The target was a bacterial helix-turn-helix transcriptional regulator: MDLFEIAEMVRERREAMGLTQAELAERSGVSRVRISHLESGRVFDMSFGKLSALLDACGMSLRVADTRDARPVFEEIRRENEDDLPGLG

The starting antibody Fv, with heavy (H:) and light (L:) chains each numbered sequentially, was: VH: QVQLLESGGKLVKPGGSLRLSCAASGFTFSKNVMIWIRQAPGKGLEWISYISSSGSRTIYADSLMGRFTISRDNAKNSLYLQMNSLRTEDTAVYYCARGSFLFDPSSLYLFSKLHWGQGTLVTVSS VL: DIVMTQSPLSLPVTPGEPASISCRSSQSLEDDDGNTNLEWYLQKPGQSPQLLIYLVSNRESGVPDRFSGSGSGTDFTLKISRVEAEDAGVYYCMQLQIAPLTFGGGTKVEIK

Backbone model:
Amino acid sequence: MDLFEIAEMVRERREAMGLTQAELAERSGVSRVRISHLESGRVFDMSFGKLSALLDACGMSLRVADTRDARPVFEEIRRENEDDLPGLG
Amino acid sequence: QVQLLESGGKLVKPGGSLRLSCAASGFTFSKNVMIWIRQAPGKGLEWISYISSSGSRTIYADSLMGRFTISRDNAKNSLYLQMNSLRTEDTAVYYCARGSFLFDPSSLYLFSKLHWGQGTLVTVSS
Amino acid sequence: DIVMTQSPLSLPVTPGEPASISCRSSQSLEDDDGNTNLEWYLQKPGQSPQLLIYLVSNRESGVPDRFSGSGSGTDFTLKISRVEAEDAGVYYCMQLQIAPLTFGGGTKVEIK
């Protein structure tokens, strides 16, 4: 899983939650322009803190796994809340 | 270590089709973004396309006008570029590249570095 | 698209002398994390490009310390403090601020 796939999941979850990009920006502290570029697949790099804040605002998180490269690996978020979309990762 | 080996470049006529391949080794191919970049003879570098690690997302340069299709086979550690309706302007060395997210602990930043293959020459001429 | 403009196009250099290459972007390469998404590559004759500098000023592993990058916003410089014969080739700047990835036109460094 890479940033382009995570960005697509963010868009899908944001739309399912009925949030605009501006509302997600307010919740996450990531600028609306940055979110727009991220969701359209135009962003190649991002701080770990901002990526985490964005995912948290969407009810998702990253988990680090040992993969010899020691890079963050996205995992499926398991939710028990009613009316949530299925978490996919 | 990390190796990317392009193949399939050859002489083709305008309007023709060609499929390029890139064989990957020395890294976990299925966890990396892959990229095609080309360089016309004596000219600069031009990005063509990238494909996400699972293959679920693809993005293309607008200048291609839908003539090229990027794909990957993670079971075979292979990246592909299908090129259709070739024009003389498509004459170039075609490079595959690995885009990897790297963590810089000093800045807490995820950034991407490119690792390039050796290139394969495509010549489009009558 | 972000346009990257390099100068000079050709730079003949006497061995042991410094070299300086300029790169300008049509838009700021600073993201809202405070990082500036600019890289430098060297393409030696007959080879594929190789990374020299990432995030403006960080040398890639194995790159000699005679190479240094600087700049911010839209204006960037690659300096070679004392050019060696192995430094000959074409130097490219590349931005990763926003897709599509775009490159400068290249600067050919020739050893006199």
């Amino acid at each position: 899983m890479d940033l382009f796939e995570i960005a697509e999941m963010v868009r899908e979850r944001r739309e399912a939650m009925g949030l605009t990009q501006a509302e997600l920006a307010e919740r996450s502290g990531v600028s609306r322009v940055r979110i727009s570029h991220l969701e359209s697949g135009r962003v190649f790099d991002m701080s770990f803190g901002k990526l985490s804040a964005l995912l948290d605002a969407c009810g998702m998180s990253l988990r680090v796994a040992d993969t010899r490269d020691a890079r963050p690996v996205f995992e499926e978020i398991r939710r028990e809340n009613e009316d949530d979309l299925p978490g996919l990762g | 270590q990390v190796q990317l080996l392009e193949s399939g470049g050859k002489l083709v006529k305008p309007g023709g089709s060609l499929r390029l391949s890139c064989a990957a080794s020395g890294f976990t191919f299925s966890k990396n973004v892959m990229i095609w970049i080309r360089q016309a003879p004596g000219k600069g570098l031009e990005w063509i396309s990238y494909i996400s690690s699972s293959g679920s997302r693809t993005i293309y340069a607008d200048s291609l006008m839908g003539r090229f299709t990027i794909s990957r086979d993670n079971a075979k550690n292979s990246l592909y570029l299908q090129m259709n309706s070739l024009r003389t302007e498509d004459t170039a060395v075609y490079y595959c590249a690995r885009g990897s997210f790297l963590f810089d602990p000093s800045s807490l930043y995820l950034f991407s570095k490119l690792h390039w293959g050796q290139g394969t020459l495509v010549t489009v001429s009558s | 698209d972000i346009v990257m403009t390099q100068s000079p196009l050709s730079l003949p250099v006497t061995p042991g002398e410094p070299a300086s290459i300029s790169c300008r972007s049509s838009q700021s390469l600073e993201d809202d994390d405070g990082n500036t998404n600019l890289e430098w590559y060297l393409q030696k004759p007959g080879q594929s490009p190789q990374l020299l500098i990432y995030l403006v000023s960080n040398r890639e592993s194995g790159v000699p310390d005679r190479f240094s990058g600087s700049g911010s916003g839209t204006d960037f410089t690659l300096k070679i403090s004392r050019v060696e014969a192995e430094d000959a080739g074409v130097y490219y700047c590349m931005q990763l601020q926003i897709a599509p990835l775009t490159f400068g036109g290249g600067t050919k460094v020739e050893i006199k």

Every structure and binding change here came from a computed assessment of each variant's interface, not from measurement.

## H:Ser107

The first mutant, with threonine in place of H:Ser107 in CDR-H3, was a better predicted binder and became the running best. Serine had made no steady contact, and threonine only grazed target Met46. Nearby, H:Phe103 came to rest against target Pro72, so the branched side chain may have helped indirectly by settling the loop.

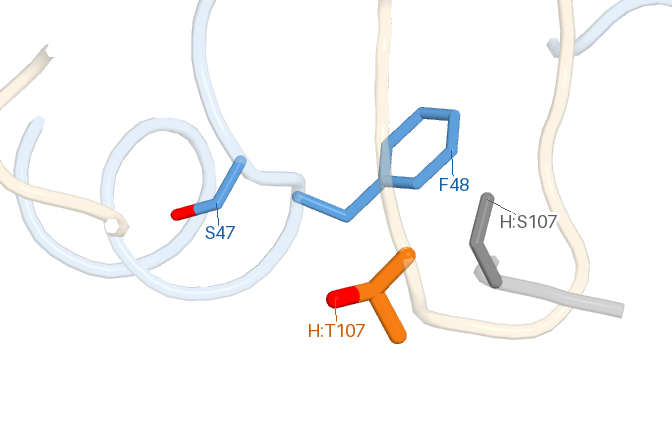
Threonine in place of H:Ser107 near target Ser47 and Phe48, with the old binder overlaid on the new pose, the old side chain gray, the new orange and the target blue. In every panel, a dashed line is a polar contact in that particular model; a bond that most other predictions lack is treated as absent in the text.

## H:Lys31

Glutamate in place of H:Lys31 in CDR-H1 was predicted to strengthen binding, and it was kept. Reversing the charge traded a salt bridge to target Asp69 for one to Arg71. That target loop offered a partner for either charge, and the arginine was apparently the more favorable one.

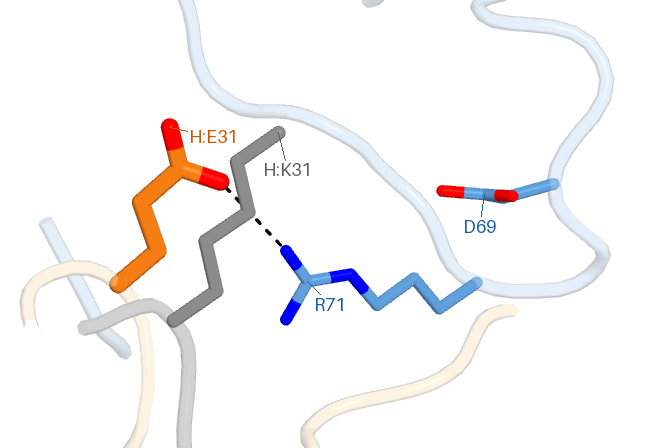
Glutamate in place of H:Lys31, with target Asp69 and Arg71.

## H:Val33

Arginine in place of H:Val33, also in CDR-H1, made a far poorer predicted binder and was dropped. Like valine, it lay against target Asp2 and Phe4, and it added a hydrogen bond to the Phe44 backbone. But the new bridge to Arg71 disappeared, as did the bond from H:Ser56 to target Glu5. A long, charged side chain probably fitted badly among these aromatic rings.

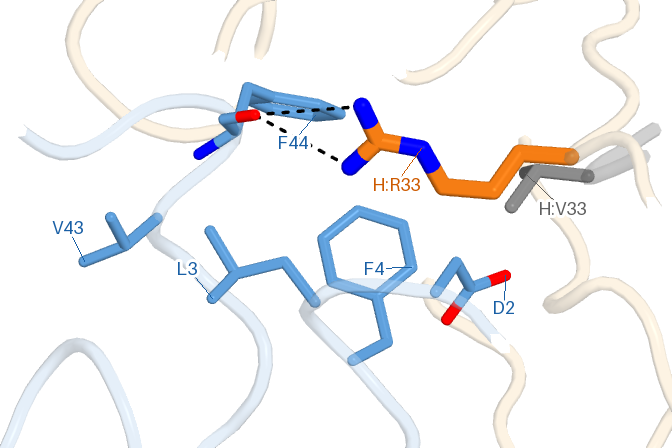
Arginine in place of H:Val33, among target Asp2, Phe4 and Phe44.

## L:Ala99

With leucine in place of L:Ala99 in CDR-L3, predicted binding weakened sharply, and the running best stood. Leucine still touched target Arg42 and Phe44 and kept the backbone pairing with Arg42, but another hydrogen bond to that arginine was lost. The site seemed to have little room for bulk.

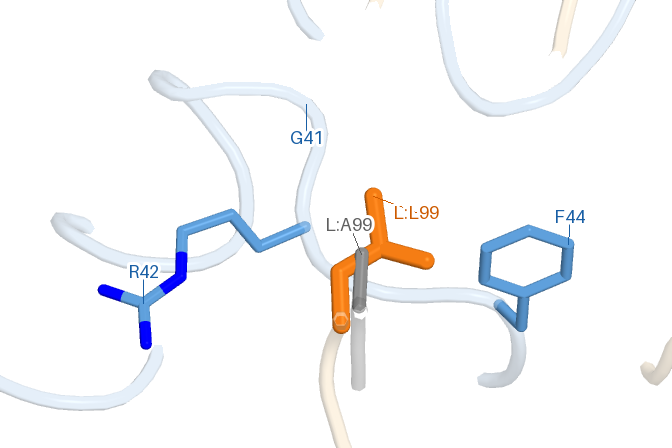
Leucine in place of L:Ala99 beside target Arg42 and Phe44, with the old binder overlaid on the new pose.

## L:Ala99 again

Glycine in place of L:Ala99 gave a poorer predicted binder, though less drastically, and was also set aside. The hydrogen bonds to target Arg42 survived, but the packing against Arg42 and Phe44 went with the methyl group. Together, these mutants suggested that alanine was just large enough to fill the space without crowding it.

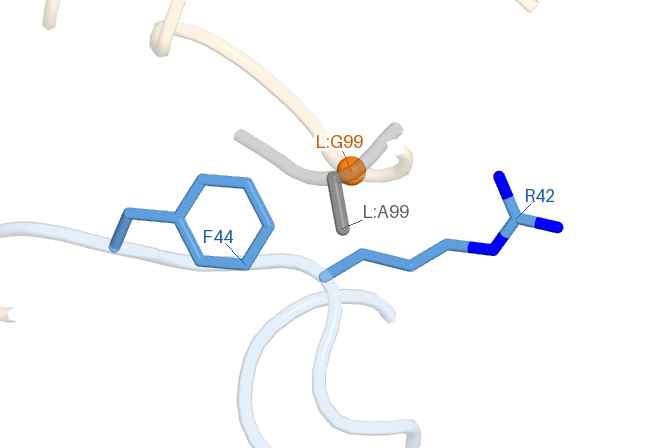
Glycine in place of L:Ala99, with target Arg42 and Phe44.

## H:Phe101

Tyrosine in place of H:Phe101 in CDR-H3 was predicted to weaken binding greatly, so phenylalanine stayed. Its ring had nestled against target Asp2, Leu3, Phe4 and Phe44, whereas tyrosine held no steady contact. The pose shifted, and H:Leu108 lost its backbone bond to target Phe48. The added hydroxyl was probably hard to accommodate in this largely nonpolar patch.

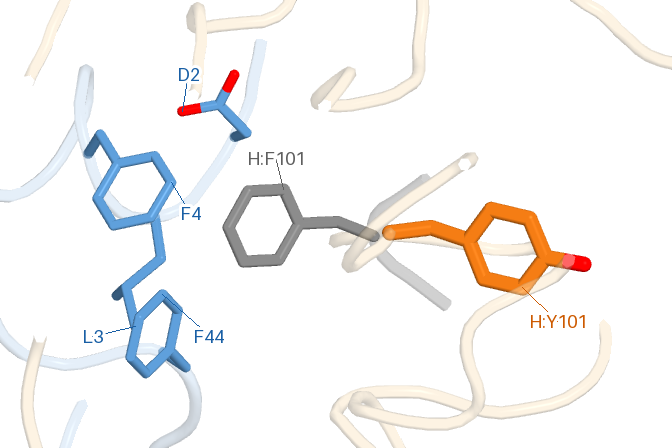
Tyrosine in place of H:Phe101, with target Asp2, Leu3, Phe4 and Phe44.

## CDR-H2 and CDR-H3 together

This mutant combined aspartate in place of H:Ser54, isoleucine in place of both H:Leu102 and H:Leu108, and tryptophan in place of H:Tyr109. It was a much poorer predicted binder and was discarded. No reliable pose emerged, so there were no new contacts to read. H:Ser54 had hydrogen-bonded to target Glu5, which might repel an aspartate, and H:Tyr109 had lain along the target strand from Asp45 to Ser47. No single mutation could be blamed.

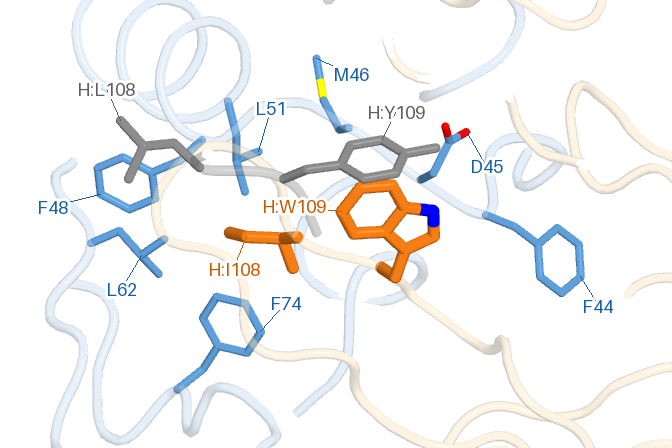
Isoleucine in place of H:Leu108 and tryptophan in place of H:Tyr109, overlaid on the earlier design's pose near target Asp45, Met46 and Phe48.

## L:Leu96

Lysine in place of L:Leu96 in CDR-L3 produced a better predicted binder, which took over as the running best. Leucine had simply leaned on target Phe44. Lysine kept that contact and added a salt bridge to Asp45, plausibly because its hydrocarbon stem could cover the ring while its charged tip reached the acid. Elsewhere, H:Arg57 gained a bridge to target Glu8.

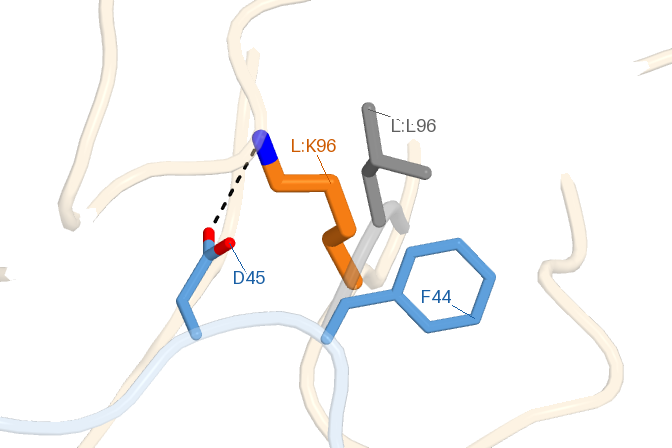
Lysine in place of L:Leu96, with target Phe44 and Asp45.

## Across the heavy chain

Next came lysine in place of H:Ile35, phenylalanine in place of H:Tyr50, arginine in place of H:Ser53 and aspartate in place of H:Leu110. Predicted binding weakened severely, and none was retained. The complex could not be placed with confidence. H:Ser53 had hydrogen-bonded to target Asp2 and Glu5, while H:Leu110 had sat against Phe48, Leu51 and Pro72. Burying a charge among those nonpolar residues was one possible cost, but the effects could not be separated.

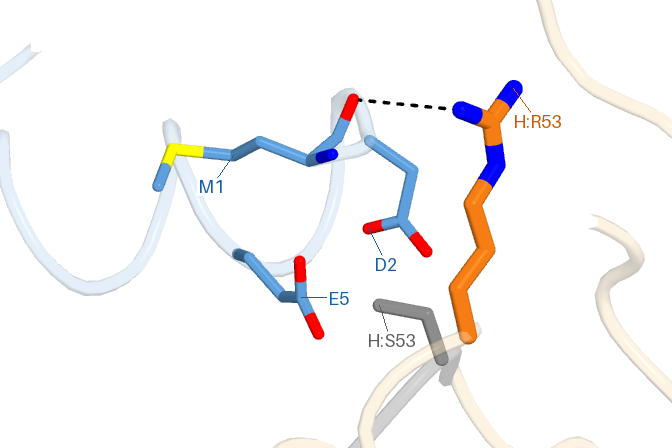
Arginine in place of H:Ser53, with target Met1, Asp2 and Glu5.

## H:Ser56

Proline in place of H:Ser56 in CDR-H2 left predicted binding about the same and was not adopted. Serine's hydrogen bond, by now to target Glu8, gave way to a glancing contact with Glu5. That bond appeared to be dispensable.

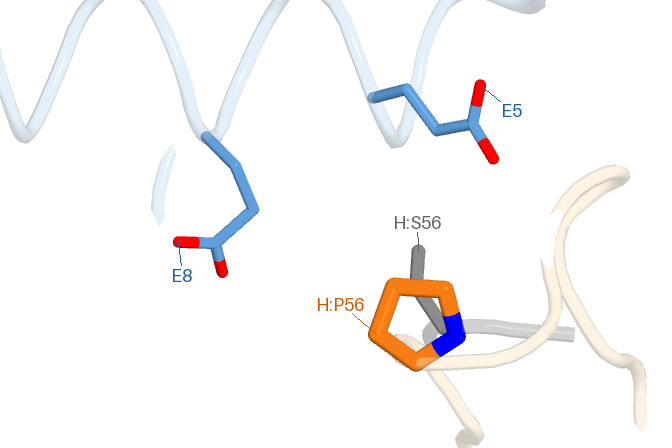
Proline in place of H:Ser56, with target Glu5 and Glu8.

## Both chains together

This mutant carried threonine in place of H:Ser52, asparagine in place of L:Asp31, serine in place of L:Thr36 and leucine in place of L:Ile98. The set was predicted to strengthen binding and became the running best.

H:Thr52 gave up serine's hydrogen bond to target Glu5 but added packing on Phe4. L:Asn31 replaced a salt bridge to target Arg34 with a hydrogen bond. L:Leu98 lay on target His37 and Arg42 as isoleucine had, and L:Ser36, like its predecessor, made no lasting contact. H:Ser112 also gained backbone pairing with target Phe44. A closer fit around the phenylalanines may have helped, but the credit belonged to the set.

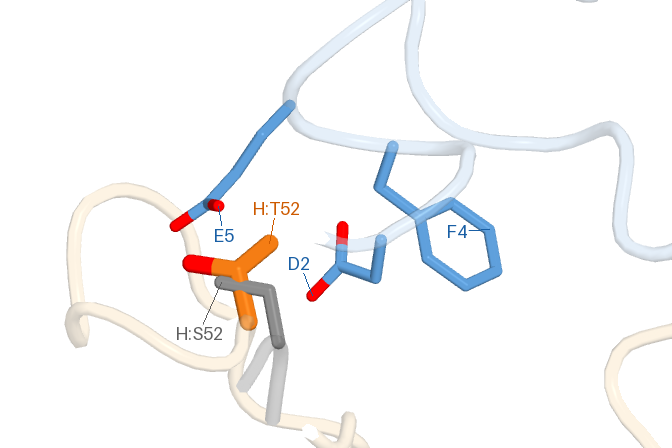
Threonine in place of H:Ser52, with target Asp2, Phe4 and Glu5.

## H:Leu108

Aspartate in place of H:Leu108 in CDR-H3 was neither a better nor a poorer predicted binder, and leucine remained. Both residues bonded backbone to backbone with target Phe48, which likely explained why such different side chains served equally well.

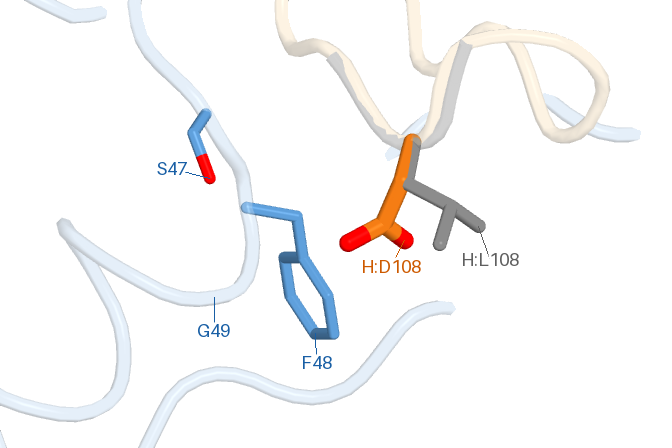
Aspartate in place of H:Leu108, with target Ser47, Phe48 and Gly49.

## The aromatics and L:Leu98

Phenylalanine in place of H:Tyr50, tyrosine in place of H:Phe101, and arginine in place of both H:Tyr109 and L:Leu98 together made a far poorer predicted binder. The running best was unchanged.

H:Phe50 lacked the hydroxyl that had bonded to the backbone of target Gly41, and it lost touch with Phe44. L:Arg98 left target His37 and lay against the like-charged Arg42. H:Arg109 did gain a salt bridge to target Asp45. This time H:Tyr101 stayed in contact, exchanging target Ile6 and Pro72 for Phe4 and Phe44. It had been harmful alone, but its share of this loss was unknown.

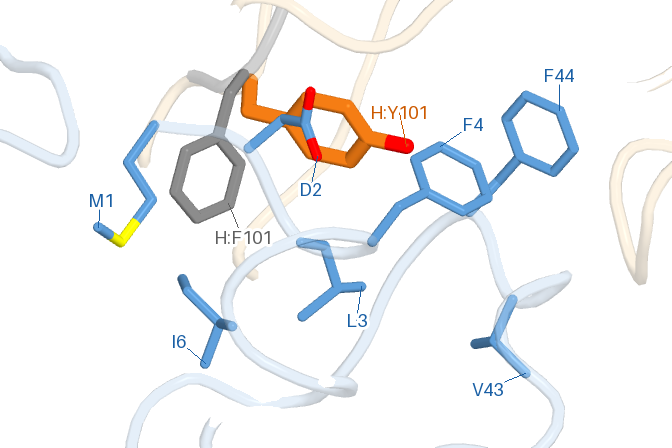
Tyrosine in place of H:Phe101, among target Asp2, Leu3, Phe4, Ile6 and Phe44.

## L:Leu101

Predicted binding held level with isoleucine in place of L:Leu101 in CDR-L3, and the mutation was not taken forward. Either side chain rested on target Phe44, suggesting that the branching mattered little.

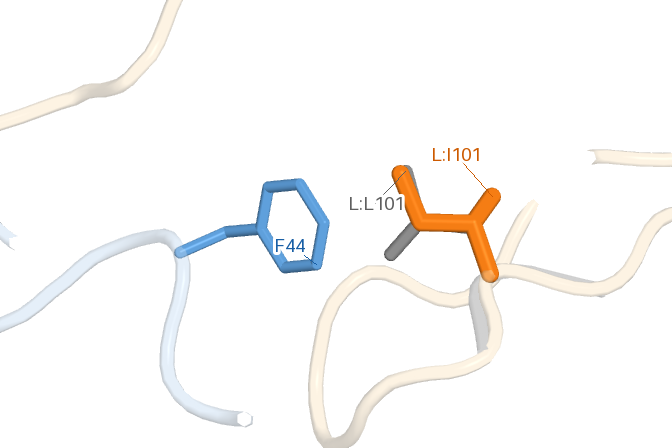
Isoleucine in place of L:Leu101, beside target Phe44.

## H:Thr58

Serine in place of H:Thr58 in CDR-H2 made no appreciable difference to predicted binding, so threonine stayed. Neither residue engaged the target steadily.

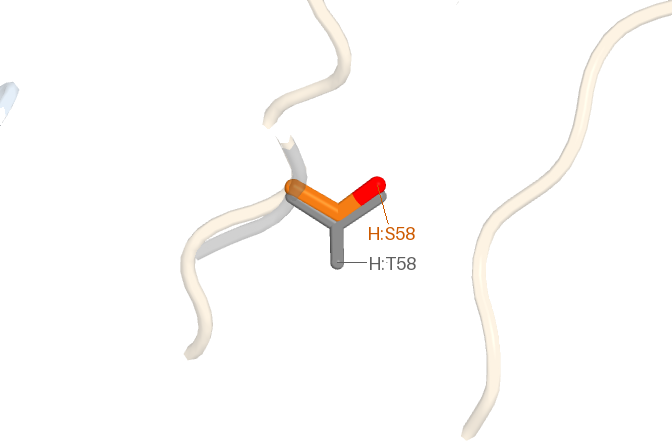
Serine in place of H:Thr58, with no target residue close enough to be drawn.

## What the predictions favored

The overall best carried H:Glu31, H:Thr52, H:Thr107, L:Asn31, L:Ser36, L:Lys96 and L:Leu98, and was a far better predicted binder than the start, with a confidently modelled interface.

Its sequence was: VH: QVQLLESGGKLVKPGGSLRLSCAASGFTFSENVMIWIRQAPGKGLEWISYITSSGSRTIYADSLMGRFTISRDNAKNSLYLQMNSLRTEDTAVYYCARGSFLFDPSTLYLFSKLHWGQGTLVTVSS VL: DIVMTQSPLSLPVTPGEPASISCRSSQSLENDDGNSNLEWYLQKPGQSPQLLIYLVSNRESGVPDRFSGSGSGTDFTLKISRVEAEDAGVYYCMQKQLAPLTFGGGTKVEIK

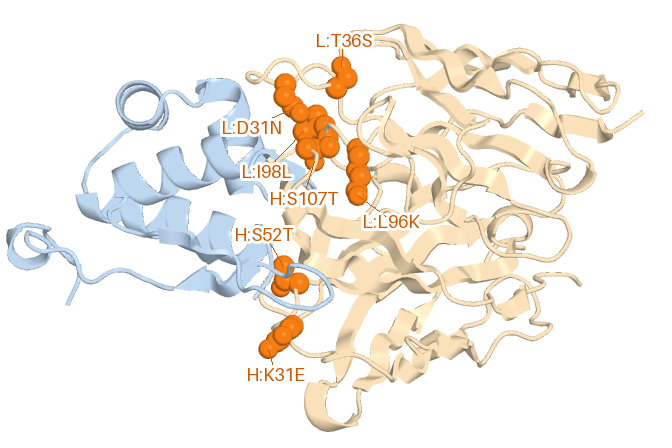
The whole final complex, with the target pale blue, the binder pale orange and side chains that differ from the start as orange spheres.

The predictions favored close, largely nonpolar packing around target Leu3, Phe4 and Phe44: valine at H:33, tyrosine at H:50, phenylalanine at H:101, alanine at L:99, and leucine or isoleucine at L:101. H:Tyr109, H:Leu110 and H:Ser112 followed the target from Phe44 to Phe48, combining packing with backbone bonds, while H:108 accepted leucine or aspartate.

Around this core, the favored design offered small hydroxyl side chains at H:53 and H:54 to the target's acidic Asp2 and Glu5, and arginine at H:57 to Glu8. Charge was rewarded where a partner lay within reach, with lysine at L:96 for target Asp45 and glutamate at H:31 for Arg71. The changes to avoid, by these predictions, were arginine at H:33, a hydroxyl on H:Phe101, and either growing or shrinking L:Ala99.